Researcher: How does a nanobody grip a helical surface where glutamates and arginines lie side by side, with hydrophobic patches between them? The target is an HTH lysR-type domain-containing protein from an unclassified Paraburkholderia.

The target sequence is: MNFKHLYYFWMAARTGGMIHAGQRIHITPQTLSGQIKVLEARLGCQLFERAGRNVQLTEAGRLAAGYAEEIFLLGEELEGALKRYANASTDEGMRAR

The starting nanobody is: EVQLVESGGGLVQPGGSLRLSCAASGSTSSINAKAWYRQAPGKGRELVAGIYRLGTTKYADSVKGRFTISRDNAKNTLYLQMNSLRPEDTAVYYCAFSRGTILSGDSIDYWGQGTLVTVSS

This is the structural model for those sequences.
Amino acid sequence: MNFKHLYYFWMAARTGGMIHAGQRIHITPQTLSGQIKVLEARLGCQLFERAGRNVQLTEAGRLAAGYAEEIFLLGEELEGALKRYANASTDEGMRAR
Amino acid sequence: EVQLVESGGGLVQPGGSLRLSCAASGSTSSINAKAWYRQAPGKGRELVAGIYRLGTTKYADSVKGRFTISRDNAKNTLYLQMNSLRPEDTAVYYCAFSRGTILSGDSIDYWGQGTLVTVSS
Repeated sequence: MNFKHLYYFWMAARTGGMIHAGQRIHITPQTLSGQIKVLEARLGCQLFERAGRNVQLTEAGRLAAGYAEEIFLLGEELEGALKRYANASTDEGMRAR
Repeated sequence: EVQLVESGGGLVQPGGSLRLSCAASGSTSSINAKAWYRQAPGKGRELVAGIYRLGTTKYADSVKGRFTISRDNAKNTLYLQMNSLRPEDTAVYYCAFSRGTILSGDSIDYWGQGTLVTVSS
């Protein structure tokens, strides 16, 4: 699974669609939609469905959005933990490996 | 069909502690994440703490190190331990459950009625 595609999906889920997500991350809605469709094809299910003129999450989309949010928060936690490790390594002149 | 009932709010002095509880009834099998939100007078609702399906937690910067979110899945209950309380923590605290994400209030599927926390000398 491509985590860039998952990130784009998560951004679209958070902002309520491709237009708002594209504006926030500075790519066209067409490009964003294409990346999300690649993710859907790889997963074998649709994550968005049409709701009139707009899109909404499917049940699979709600599940995927919850997991995506947890995944990217864990990424932030990892970065924080490595900062603490690097800071601890420099205090005694020891080198991080 | 999920109903959420908060308890544990009240009046406390600065530096004090409170433990909030949220009892859930109904089927929670589709819930992916759970959160505490708060609304101070004249302000919008803000995320205080969240806990996801796999146990990952998220805290607002203003409460990190002071507040702890936890859950008891057997009792279908969510908790918020609040230590070192400050006057700026004064707010109505809401339990919130989501079938998806919790970082935006718009994604919340079920809200409790709220419980008032007042931190004042």

Modeller: Burying those charges costs them their water, so they need polar partners in exchange. Every structure and outcome here is a model's prediction, with no assay behind it. Numbering runs sequentially along each chain, not by an antibody scheme.

At the start, the nanobody's CDR2 lies against target Tyr67, Glu69, Glu70, Leu73 and Leu74. CDR3 meets target Glu59, Arg62, Ala65 and Glu69, while Asn32 in CDR1 touches target Arg62 and Leu63. Each trial makes substitutions in the current lead, initially this design, and is compared with it.

Researcher: What comes of tyrosine 52 to lysine and leucine 54 to phenylalanine in CDR2, with glycine 100 to aspartate in CDR3?

Modeller: Predicted binding is far weaker. In the lead, Tyr52 hydrogen-bonds to target Glu69 and rests against Glu70 and Leu73, and Leu54 offers a backbone hydrogen bond to Glu70. The variant has no reliable pose, so its contacts cannot identify a culprit.

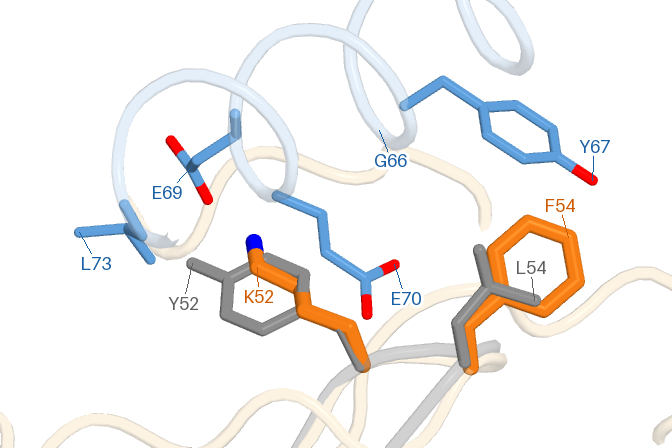
Tyrosine 52 to lysine and leucine 54 to phenylalanine, laid onto the earlier pose near target Glu69, Glu70 and Leu73, with old side chains gray, new ones orange and target residues blue. Each close-up shows one of several predicted models, with close polar atoms joined by dashes; only those that persist from model to model count as bonds in the text.

Researcher: And tyrosine 52 to glycine, with serine 104 to threonine in CDR3?

Modeller: The modelled interaction gets weaker. Gly52 gives up the ring's contacts and only grazes target Glu70, while Thr104 merely brushes target Arg14. The binder's Arg53 gains a backbone hydrogen bond to Glu70 and its Thr56 reaches Leu73, apparently without enough compensation.

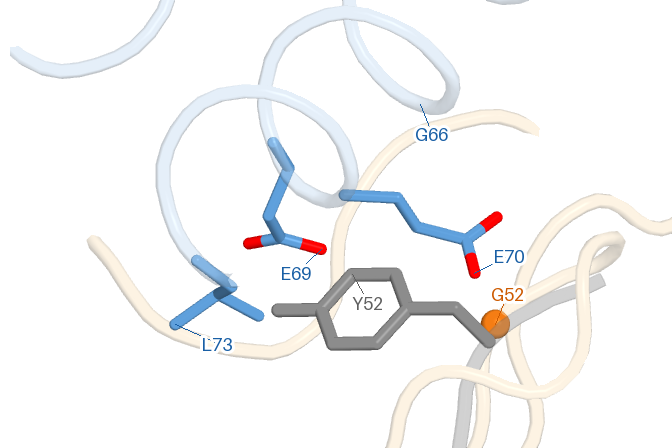
Tyrosine 52 to glycine, with target Glu69, Glu70 and Leu73.

Researcher: What about tyrosine 52 to histidine, with arginine 99 to tyrosine and aspartate 109 to glutamate in CDR3?

Modeller: The set is predicted to impair binding severely, and the placement becomes uncertain. Besides altering the ring, it changes two salt-bridging residues: binder Arg99 pairs with target Glu59, and binder Asp109 with target Arg62. Their effects cannot be separated.

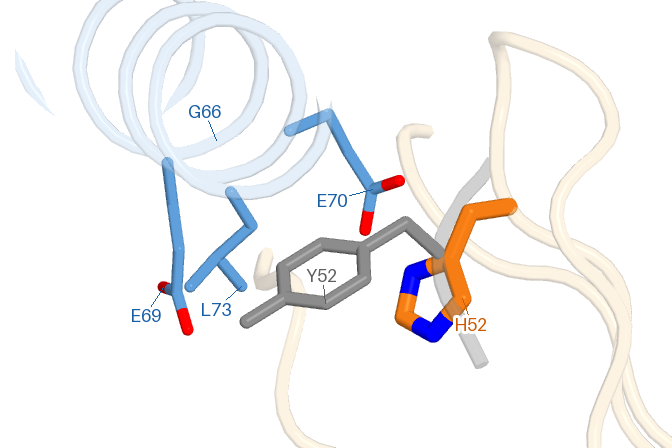
Tyrosine 52 to histidine, beside target Glu69, Glu70 and Leu73.

Researcher: How do tyrosine 52 to phenylalanine, isoleucine 102 to valine and aspartate 109 to glycine fare?

Modeller: Predicted binding is much weaker, with no trustworthy pose. Phenylalanine lacks the hydroxyl that bonds to target Glu69, and glycine cannot form a salt bridge with target Arg62. Ile102 in CDR3 bonds to Glu69 through its backbone, which valine could in principle still do.

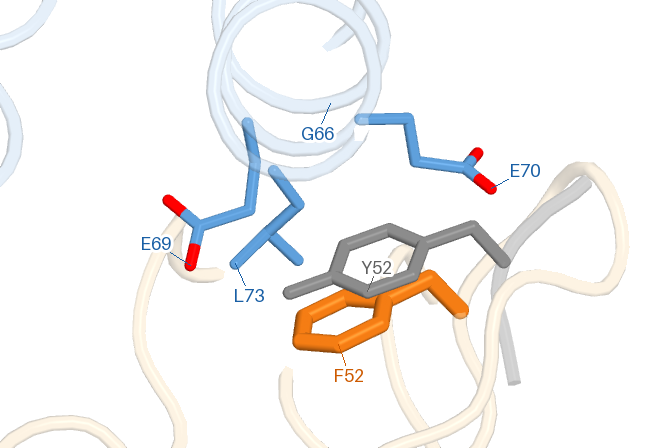
Tyrosine 52 to phenylalanine, near target Glu69, Glu70 and Leu73.

Researcher: Take arginine 99 to glutamate alone.

Modeller: The modelled interaction gets weaker. Arg99 lies against target Arg62 despite their like charges, and bridges to target Glu59. Glu99 forms a salt bridge with Arg62 but loses both that packing and the Glu59 pairing. Fixing an apparent repulsion may cost more than it returns.

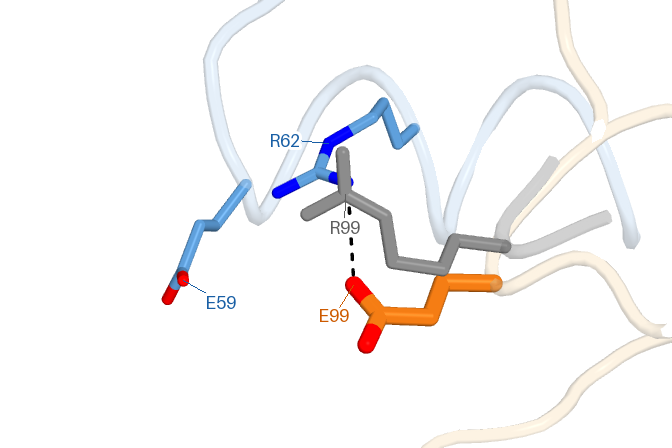
Arginine 99 to glutamate, with target Glu59 and Arg62.

Researcher: What of asparagine 32 to serine in CDR1, plus threonine 101 to phenylalanine in CDR3?

Modeller: Together they are predicted to impair binding greatly, and no dependable pose emerges. Asn32 hydrogen-bonds to the backbone of target Arg62 and touches Leu63, while Thr101 sits against target Ala65 and Glu69. Serine might fall short, or phenylalanine might crowd the helix.

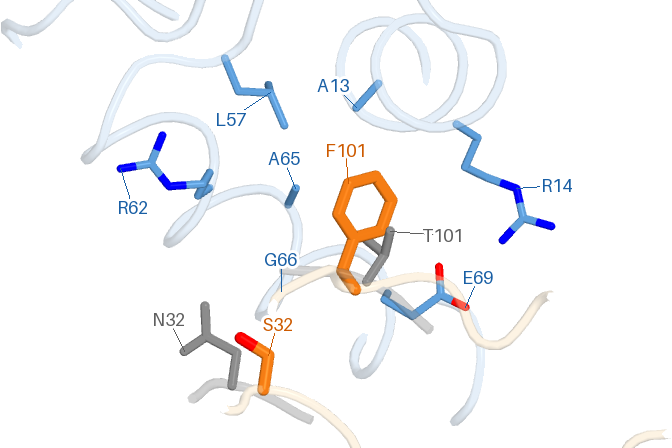
Asparagine 32 to serine and threonine 101 to phenylalanine, near target Arg62, Ala65 and Glu69.

Researcher: And glycine 100 to glutamate by itself?

Modeller: Predicted binding is far weaker, and the complex cannot be placed with confidence. Gly100 makes only glancing contact with target Arg62 and Gly66, yet this substitution alone suffices. There may be no room for an acidic side chain, or the loop may need glycine's backbone freedom.

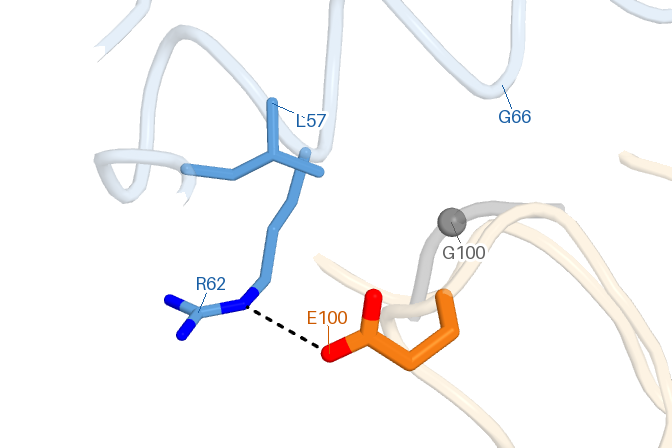
Glycine 100 to glutamate, beside target Leu57, Arg62 and Gly66.

Researcher: Consider arginine 53 to tyrosine, leucine 54 to arginine and isoleucine 102 to lysine.

Modeller: The modelled interaction gets much weaker. In the lead, Arg53 leans on target Tyr67, while the backbones of Leu54 and Ile102 bond to target Glu70 and Glu69 respectively. Adding positive side chains near those acids sounds attractive, but no credible pose results, and the cause stays open.

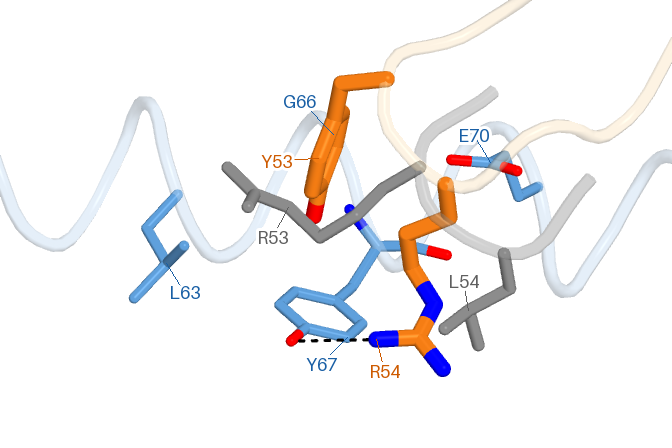
Arginine 53 to tyrosine and leucine 54 to arginine, near target Leu63, Tyr67 and Glu70.

Researcher: What does serine 104 to aspartate do?

Modeller: It is predicted to improve binding, and the variant becomes the current lead. Ser104 has no consistent partner, whereas Asp104 lies against target Arg14 and forms a salt bridge with it. Binder Leu103 now touches Arg14 too. This seems to outweigh Asp104's closeness to the like-charged target Glu69, and the loss of the salt bridges from binder Arg99 and Asp109.

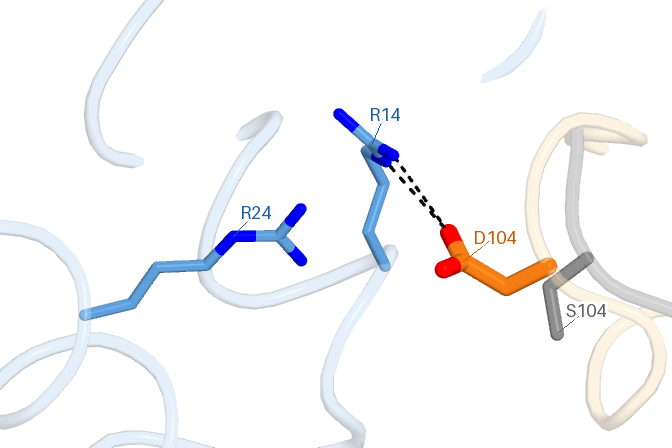
Serine 104 to aspartate, with target Arg14 and Arg24.

Researcher: With Asp104 in place, what about tyrosine 52 to glycine alone?

Modeller: Predicted binding is essentially unchanged, so the lead keeps its tyrosine. The ring's contacts go, as does binder Leu103's backbone bond to target Glu69. In exchange, the backbones of binder Arg53 and Gly55 bond to target Glu70, Thr56 touches target Leu73, and Asp104 no longer sits near Glu69. These changes appear to balance, making the ring dispensable here.

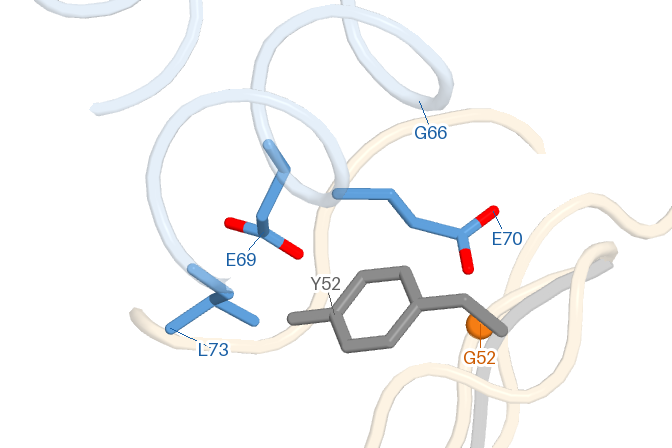
Tyrosine 52 to glycine, alongside target Glu69, Glu70 and Leu73.

Researcher: How about asparagine 32 to glutamate, glycine 55 to methionine and arginine 99 to glutamine?

Modeller: These are predicted to impair binding heavily, leaving the pose unresolved. Glutamate would replace Asn32's hydrogen-bond donor beside the backbone of target Arg62, methionine adds bulk where Gly55 skims target Glu70, and glutamine shortens the side chain lying on Arg62. Any of them could contribute.

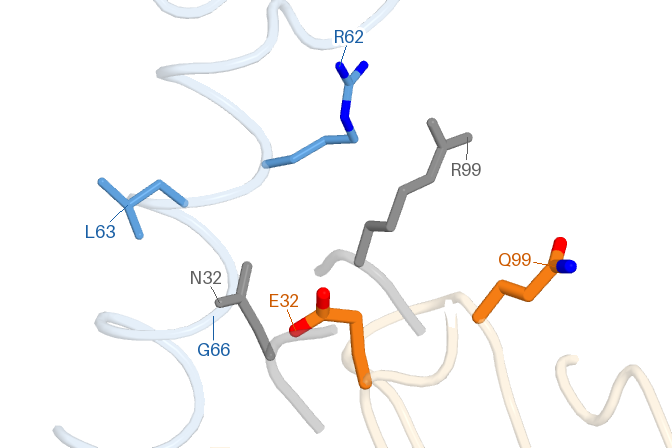
Asparagine 32 to glutamate and arginine 99 to glutamine, near target Arg62, Leu63 and Gly66.

Researcher: And tyrosine 52 to arginine with threonine 56 to asparagine?

Modeller: Predicted binding is much weaker, without a reliable pose. Thr56 in CDR2 holds target Glu70 through both backbone and side chain, and touches Leu74. Asparagine may not reproduce that geometry, though arginine in place of the ring could equally be responsible.

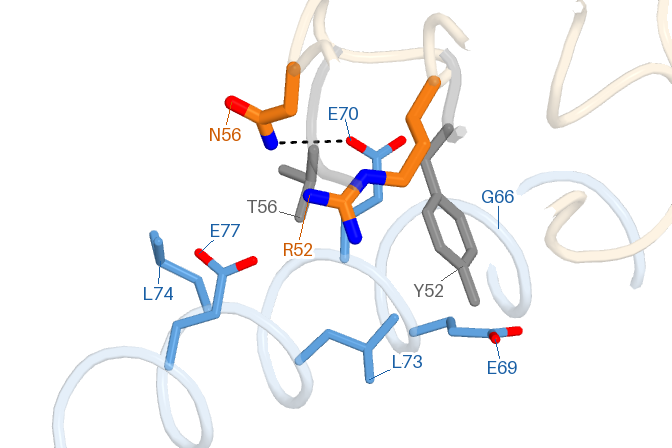
Tyrosine 52 to arginine and threonine 56 to asparagine, with target Glu69, Glu70, Leu73 and Leu74.

Researcher: What happens with threonine 101 to phenylalanine on its own?

Modeller: The modelled interaction gets far weaker, and its geometry is uncertain. This time the substitution is isolated. The compact threonine fits against target Ala65 and Glu69, and a ring is probably too bulky to let the surrounding loops settle as before.

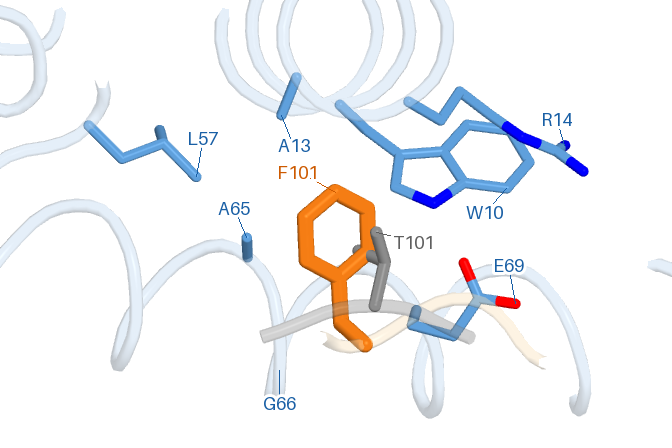
Threonine 101 to phenylalanine, among target Ala13, Arg14, Ala65 and Glu69.

Researcher: Take asparagine 32 to valine with tyrosine 52 to lysine.

Modeller: The pair is predicted to impair binding sharply. Valine's side chain cannot make Asn32's hydrogen bond to target Arg62, and lysine replaces the ring lying over target Glu69, Glu70 and Leu73. With no convincing pose, neither can be singled out.

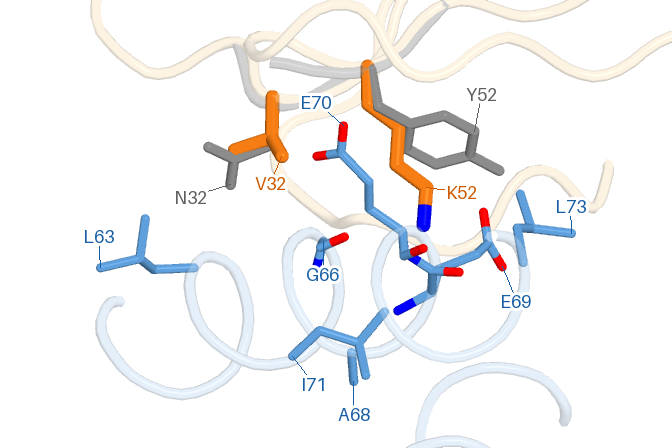
Asparagine 32 to valine and tyrosine 52 to lysine, laid onto the earlier pose near target Leu63, Glu69, Glu70 and Leu73.

Researcher: What about leucine 54 to histidine and threonine 101 to tyrosine?

Modeller: Predicted binding is far weaker, although both residues gain contacts. His54 adds a hydrogen bond to target Glu70, and Tyr101 reaches target Arg14 and the backbone of Ala13. Binder Asp109 also regains its salt bridge. However, binder Asn32 loses its bond to Arg62, Arg53 leaves Tyr67, and Asp104 stops packing against Arg14. A ring at 101 may displace its neighbours, consistent with the phenylalanine result, though histidine's share is unknown.

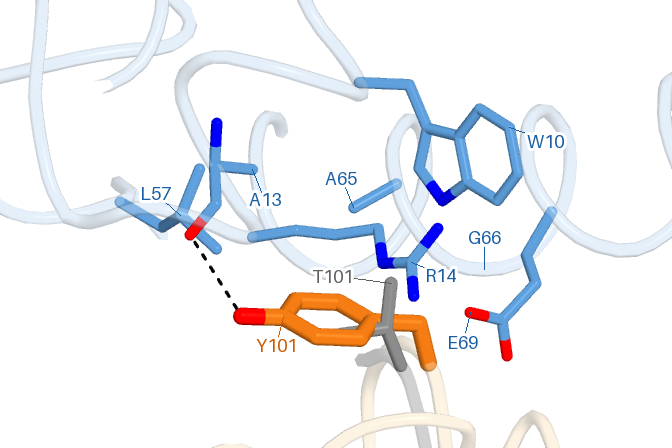
Threonine 101 to tyrosine, among target Ala13, Arg14, Ala65 and Glu69.

Researcher: How do aspartate 104 to glutamate and serine 107 to arginine fare in CDR3?

Modeller: The modelled interaction gets stronger, and both enter the current lead. The longer Glu104 forms salt bridges with target Arg14 and Arg24, and no longer lies close to Glu69. Arg107 rests against Arg14, where serine has no lasting contact. Either substitution, or both, may account for the gain.

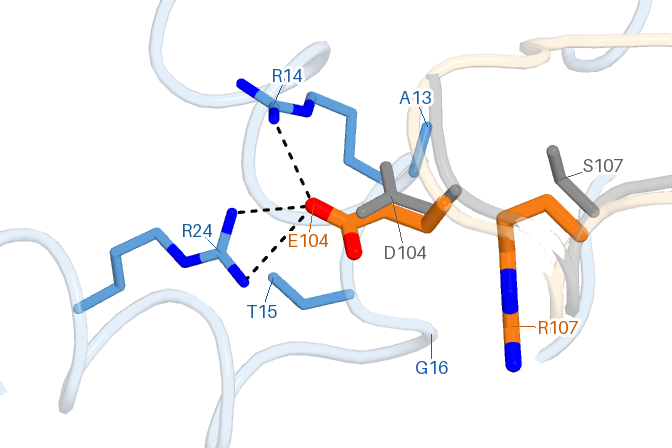
Aspartate 104 to glutamate and serine 107 to arginine, with target Arg14 and Arg24.

Researcher: And tyrosine 52 to glycine, leucine 54 to glutamine and glutamate 104 to aspartate?

Modeller: Predicted binding is stronger, so all three are carried forward. Gln54 keeps leucine's contacts and adds a hydrogen bond to target Tyr67. With the ring gone, binder Arg53 again bonds to Glu70 through its backbone. Asp104 retains both salt bridges, so these do not require glutamate's length. Binder Thr101 reaches target Arg14, and Leu103 meets target Trp10 while losing its backbone bond to Glu69. The credit belongs to the combination.

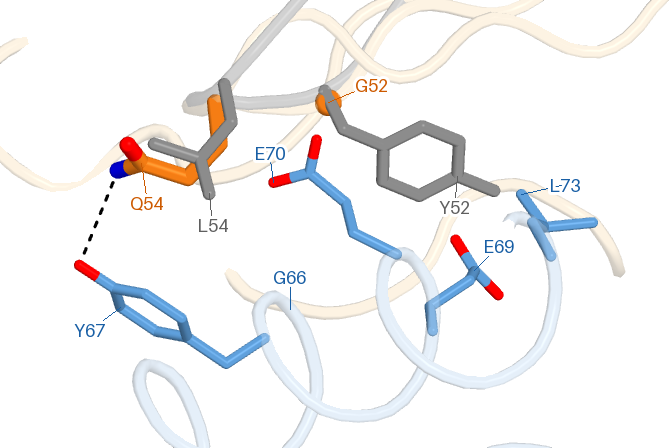
Leucine 54 to glutamine and tyrosine 52 to glycine, with target Tyr67, Glu69, Glu70 and Leu73.

Researcher: Which design is best overall?

Modeller: That one, carrying Gly52, Gln54, Asp104 and Arg107. Its predicted binding is far stronger than the starting design's, and its interface is modelled with confidence.

Its sequence is: EVQLVESGGGLVQPGGSLRLSCAASGSTSSINAKAWYRQAPGKGRELVAGIGRQGTTKYADSVKGRFTISRDNAKNTLYLQMNSLRPEDTAVYYCAFSRGTILDGDRIDYWGQGTLVTVSS

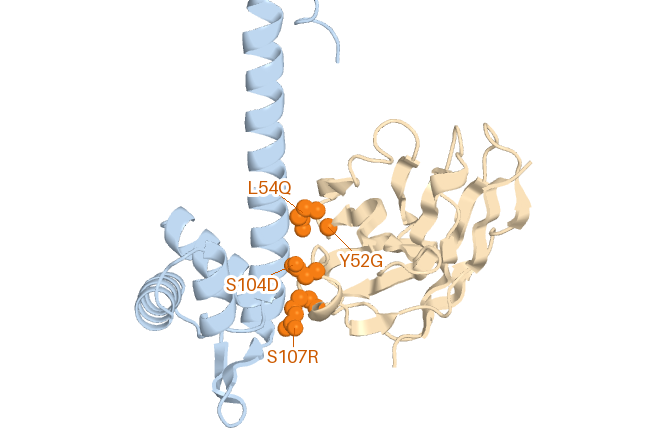
The final complex, with the target pale blue, the binder pale orange and side chains that differ from the start as orange spheres.

Researcher: So what does this target want from a binder?

Modeller: The predictions favor an acidic residue at binder position 104, facing target Arg14 and Arg24, with Leu103 and Arg107 packed nearby. They favor a CDR2 whose backbone, from 53 to 56, hydrogen-bonds to target Glu70, supported by Thr56's hydroxyl. Glutamine suits 54, beside target Tyr67, and glycine can serve at 52.

The best design also keeps Asn32 and Arg99 against target Arg62, and Ile102's backbone on Glu69, while its Lys58 pairs with target Glu76. The predictions favor retaining glycine at 100 and a compact threonine at 101. They argue against an aromatic ring at 101 and glutamate at 99 or 100, even with a target arginine close by.